# An antibody Fv against a SufE family protein

Let us begin with a phenylalanine. It sat at the end of an acid-rich helix on our target, a SufE family protein from a Calditrichota bacterium, and both chains of the starting Fv reached toward it. All structures and binding effects here were model predictions, and experiments might tell a different story.

The target: MTIEEKIEEYADTFSFLEGLDKMEYLVDLAKKAPGLPPEERNEANRVTGCASETWVSVRGTPEDVVIQGDSEALIVKGMLYMLSDTVNHHTRDEILALDEQHLLESYGLGGSITNKRMNGFASALLKIKNQLQKL

The starting Fv: VH: DVQLQQSGAELVRPGASVKLSCKASGYTFTNYIFHWVKQTPVHGLEWIGAILLDTGLTAYSQKFKGKATKTADKSSSTAYMELRSLTSEDSAVYYCTIPRRSLRGRDYWGQGTLVTVSS VL: DIVMTQSPKSMSMSVGERVTLSCKASENIGNDLSWYQQKPEQSPKLLIYGASNRYTGVPDRFTGSGSATDFTLTLSSVQAEDLADYYCGQYQGRTLTFGAGTKLELK

Numbering ran sequentially along each chain. Binder residues are marked VH or VL, and unmarked ones belong to the target. Our phenylalanine, F16, lay against VH I33, VH A50, VH L52, VH A59 and VL R94. Each design was made from the incumbent, the best up to that point.

## Around F16 and along the acidic helix

The first design combined VH I33R, VH L57A and VH R104Y, and scored far below the start. The original side chains had touched F16, D21 and E5, respectively. The variant could not be placed reliably, so we can only suspect that a long, charged arginine fitted poorly beside the F16 ring.

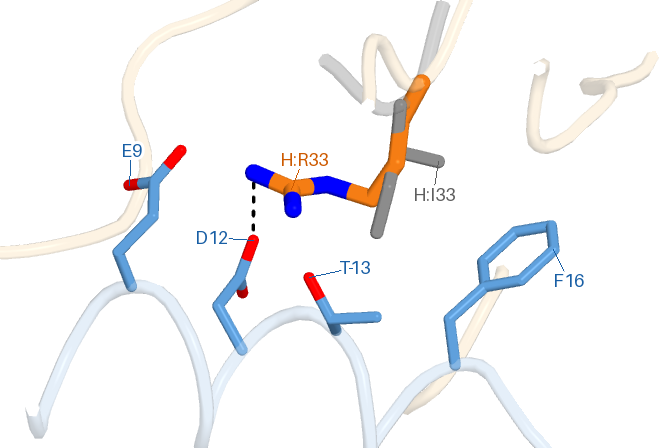
VH I33R near target D12, T13 and F16, with the old side chain gray, the new one orange and target residues blue. These views use one predicted model apiece and draw its polar contacts as dashes; only those that persist from model to model count as bonds in the text.

With VH F29Y, VH L103E and VH R106L, predicted affinity was lower. None of these positions had held a steady contact. The tyrosine now reached M1 and E9, but the glutamate sat near D12, where repulsion between acids may have outweighed any gain.

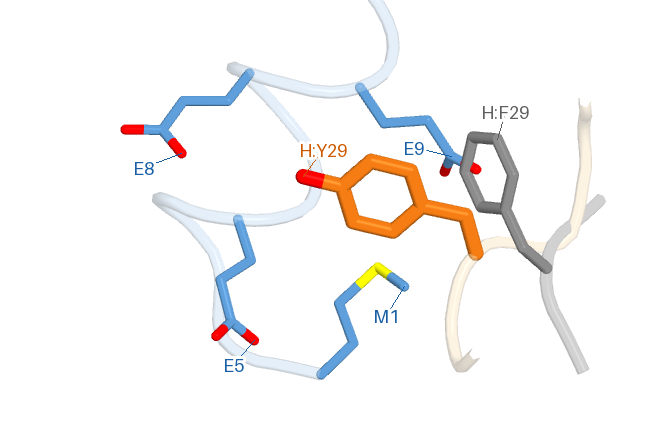
VH F29Y with target M1, E5, E8 and E9.

Pairing VH R101H with VL R94V put the next design far behind in the prediction. VH R101 had rested on D12, while VL R94 had touched F16 and E18 and hydrogen-bonded to the F16 backbone. No dependable pose emerged, but giving up positive charges against an acidic surface was plausibly costly.

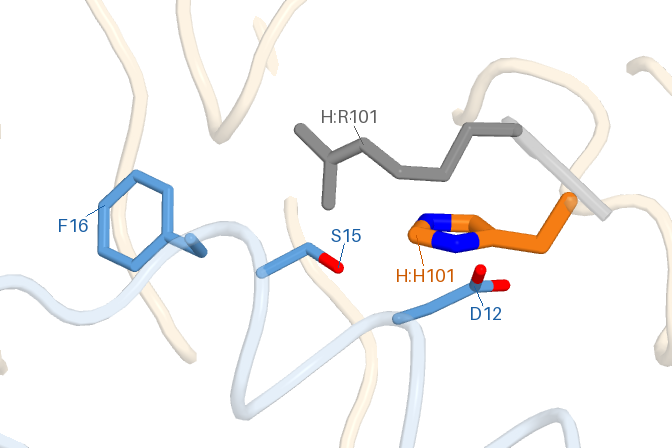
VH R101H, laid onto the earlier design's pose, near target D12, S15 and F16.

VH F29Y, VH L103I and VL R94Y together scored far below the incumbent, leaving the binding mode uncertain. Only the arginine had been a steady contact, which made its loss from F16 and E18 the natural suspect.

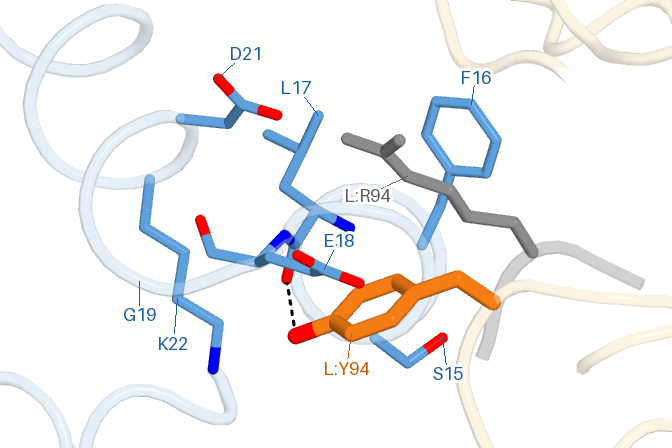
VL R94Y beside target S15, F16, L17 and E18.

For VH N31D, VH A50V and VH R104N, predicted affinity was much lower. The old residues had met Y25, F16 and E5, respectively, and the new contacts could not be established. Added negative charge or crowding at F16 could have been responsible.

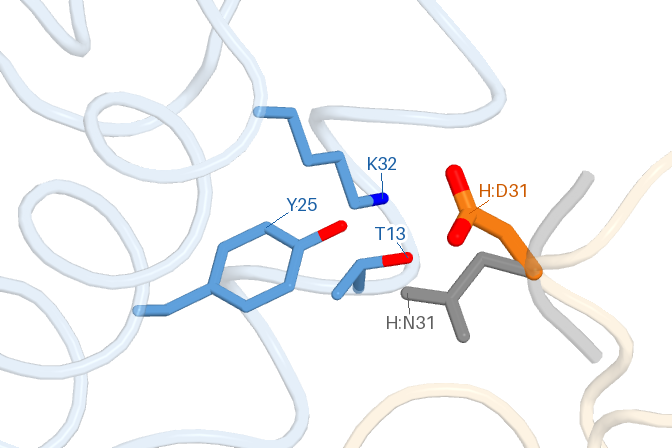
VH N31D with target T13, Y25 and K32.

## The rim of the interface

The design carrying VH F29Y, VH L57A and VH S102G came out ahead in the prediction and became the incumbent. The tyrosine lay against M1, K6 and E9, and VH D54 gained a hydrogen bond to Y25. The alanine left D21 and merely grazed F16 and L17, while the glycine let go of E8. The tyrosine's added surface may have helped, although it had also appeared in two losing designs.

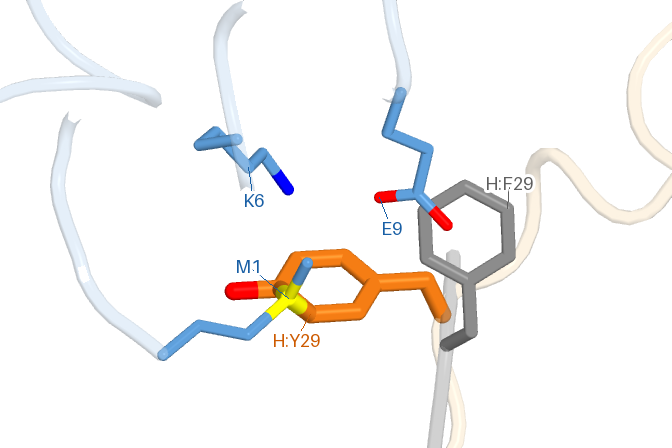
VH F29Y with target M1, K6 and E9.

Adding VH L103P, VH D107G and VL T95I gave a design that scored above that incumbent, and all three were kept. None touched the target steadily before or after, so contacts did not explain the gain. Proline restricts a backbone and glycine frees it, so loop shape was one possibility.

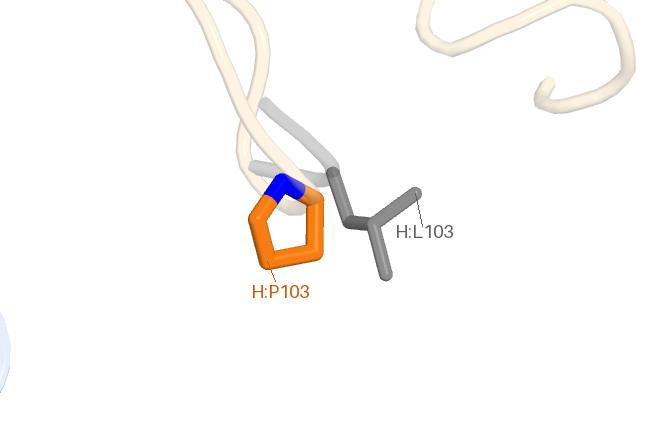
VH L103P, with no target residue close enough to draw.

## The face around T13 and Y25, and its flanks

VH L52R, VH D54L and VL R94D came out far behind in the prediction, with no trustworthy pose. VH L52 had nestled against T13, F16 and L17, and VH D54 had bonded to Y25 and paired with K32. VL R94 had by now formed a salt bridge with E18. Each substitution reversed the local chemistry: charge on a hydrophobic patch, hydrocarbon beside a lysine, acid facing acid.

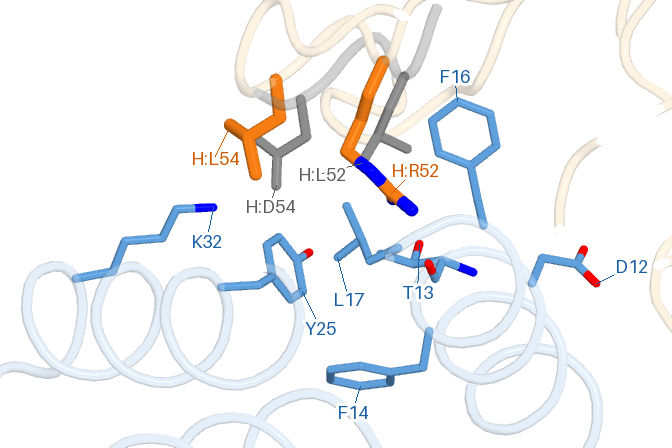
VH L52R and VH D54L, laid onto the earlier design's pose, near target T13, F16, L17, Y25 and K32.

Predicted affinity was also much lower with VH N31D, VH L52I and VH R104N. The aspartate traded a hydrogen bond to T13 for a backbone bond to E9, and the isoleucine kept F16 and L17 but lost T13. The asparagine hydrogen-bonded to E8, yet could not replace arginine's salt bridge there. VH D54 also lost its bond to Y25, so several losses may have added up.

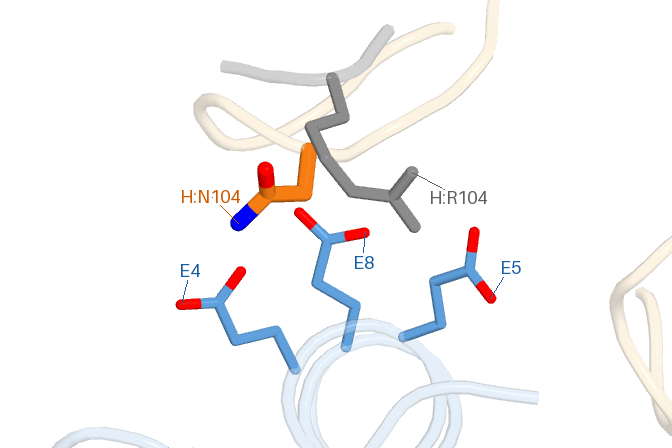
VH R104N with target E4, E5 and E8.

Next came VH N31H with VL G93L, which scored far below the incumbent. Histidine bonded to Y25 in place of T13, and leucine only brushed S15, where glycine had brushed S15 and F16. Neighbouring VL R94 lost its bond to the F16 backbone, perhaps because the loop or the whole Fv shifted.

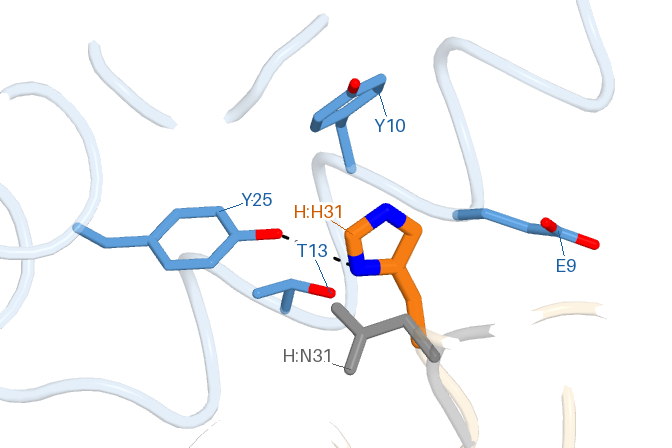
VH N31H among target E9, Y10, T13 and Y25.

A design with VH A57S, VH R104G and VL G93L fell far behind in the prediction. The serine and leucine stayed as marginal as their predecessors. Backbone hydrogen bonds formed to E8, but apparently did not repay the arginine's lost salt bridge and its packing along E5 and E8.

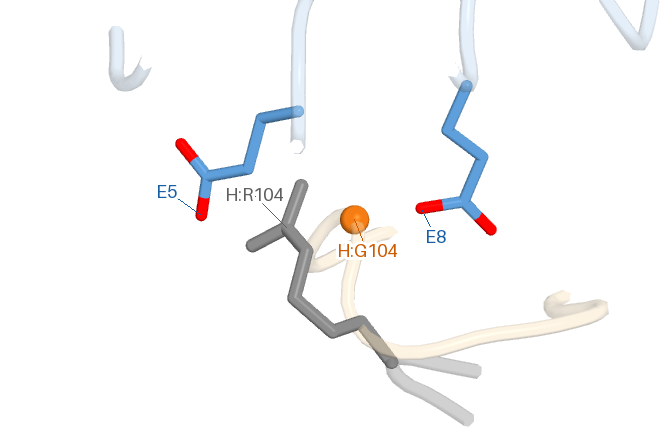
VH R104G near target E5 and E8, with the old binder laid onto the new pose.

Combining VH N31R, VH D54Y and VL R94T made predicted affinity much lower. This removed the side chains bonded to T13, Y25, K32, E18 and the F16 backbone. The resulting complex was too uncertain to show whether anything replaced them.

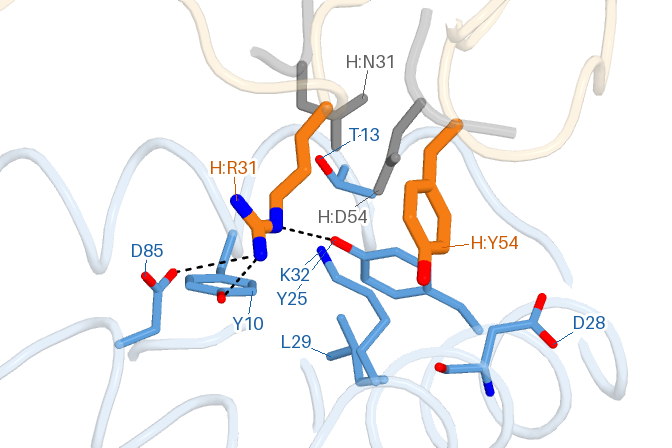
VH N31R and VH D54Y near target T13, Y25, D28 and K32.

VH L52M, VH T55P and VL G93Q scored far below the incumbent. Methionine kept leucine's partners, but proline lost threonine's contact with Y25, and glutamine found no lasting partner. The hydrogen bonds from VH N31 to T13 and VH D54 to Y25 also vanished. Proline may have distorted CDR-H2, though its effect was not isolated.

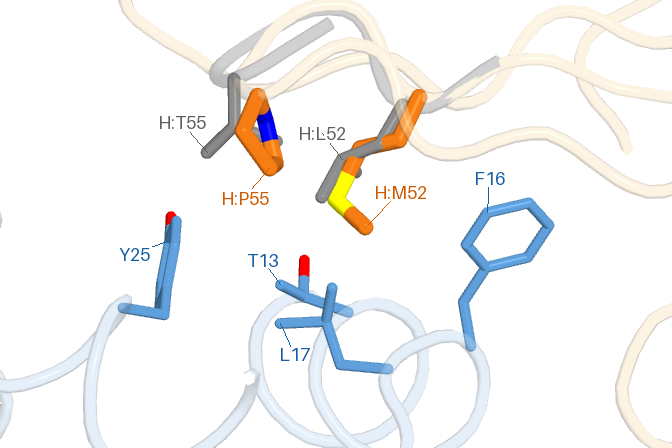
VH L52M and VH T55P with target T13, F16, L17 and Y25.

## The two ends of the acidic helix

With VH Y27F, VH Y29N and VL R94G, the design came out far behind in the prediction. Phenylalanine gave up a faint touch on E5, and asparagine swapped packing against M1 and E9 for a hydrogen bond to E9. Glycine only skimmed F16, so losing the arginine's hold on F16 and E18 was a likely cost.

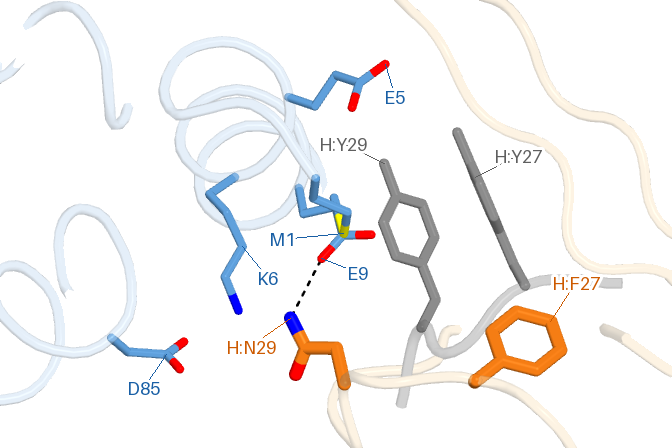
VH Y29N and VH Y27F near target M1, E5, K6 and E9.

VH T58Q with VL D32S scored above the incumbent and replaced it. Glutamine grazed F16 just as threonine had, and the VL position still had no steady contact. Elsewhere, VH R101 gained a salt bridge to D12 and packing on A11, and the VH G102 backbone bonded to E8. Removing the binder's aspartate may have freed that arginine to face the target, but neither substitution was tested alone.

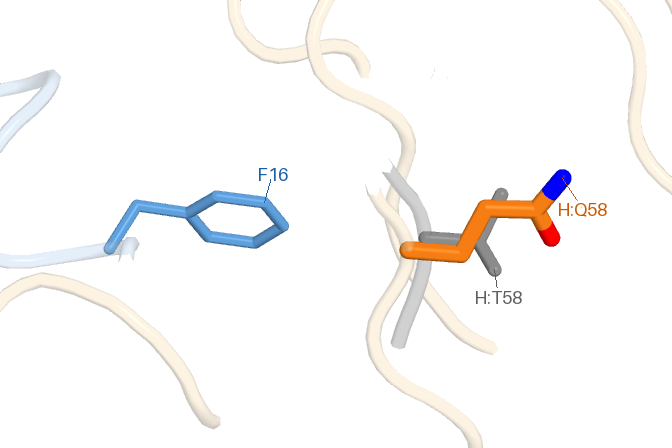
VH T58Q beside target F16.

## The whole interface

That design was the best overall, with predicted affinity far higher than the start. It carried VH F29Y, VH L57A, VH T58Q, VH S102G, VH L103P, VH D107G, VL D32S and VL T95I.

Its sequence: VH: DVQLQQSGAELVRPGASVKLSCKASGYTYTNYIFHWVKQTPVHGLEWIGAILLDTGAQAYSQKFKGKATKTADKSSSTAYMELRSLTSEDSAVYYCTIPRRGPRGRGYWGQGTLVTVSS VL: DIVMTQSPKSMSMSVGERVTLSCKASENIGNSLSWYQQKPEQSPKLLIYGASNRYTGVPDRFTGSGSATDFTLTLSSVQAEDLADYYCGQYQGRILTFGAGTKLELK

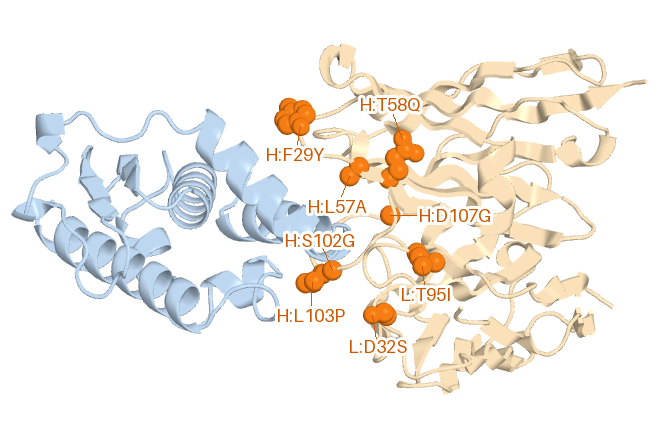
The final complex, with the target pale blue, the binder pale orange and side chains that differ from the start as orange spheres.

So what did this target want? Substitutions always came in groups, so preferences at single positions remained inferences. Around F16, the predictions favored a hydrophobic pocket of VH I33 and VH L52, lined by the small VH A50 and VH A59. Facing the acids, they favored arginines: VH R104 along E4, E5 and E8, VH R101 at D12, and VL R94 at E18 and the F16 backbone. Toward T13, Y25 and K32, they favored short polar side chains, namely VH N31, VH T55 and the acidic VH D54.

The predictions argued against removing those arginines, putting acids beside target acids, adding charge or bulk to the pocket, and enlarging VL G93. Every improvement left the central side chains intact and changed the rim and supporting loops around them.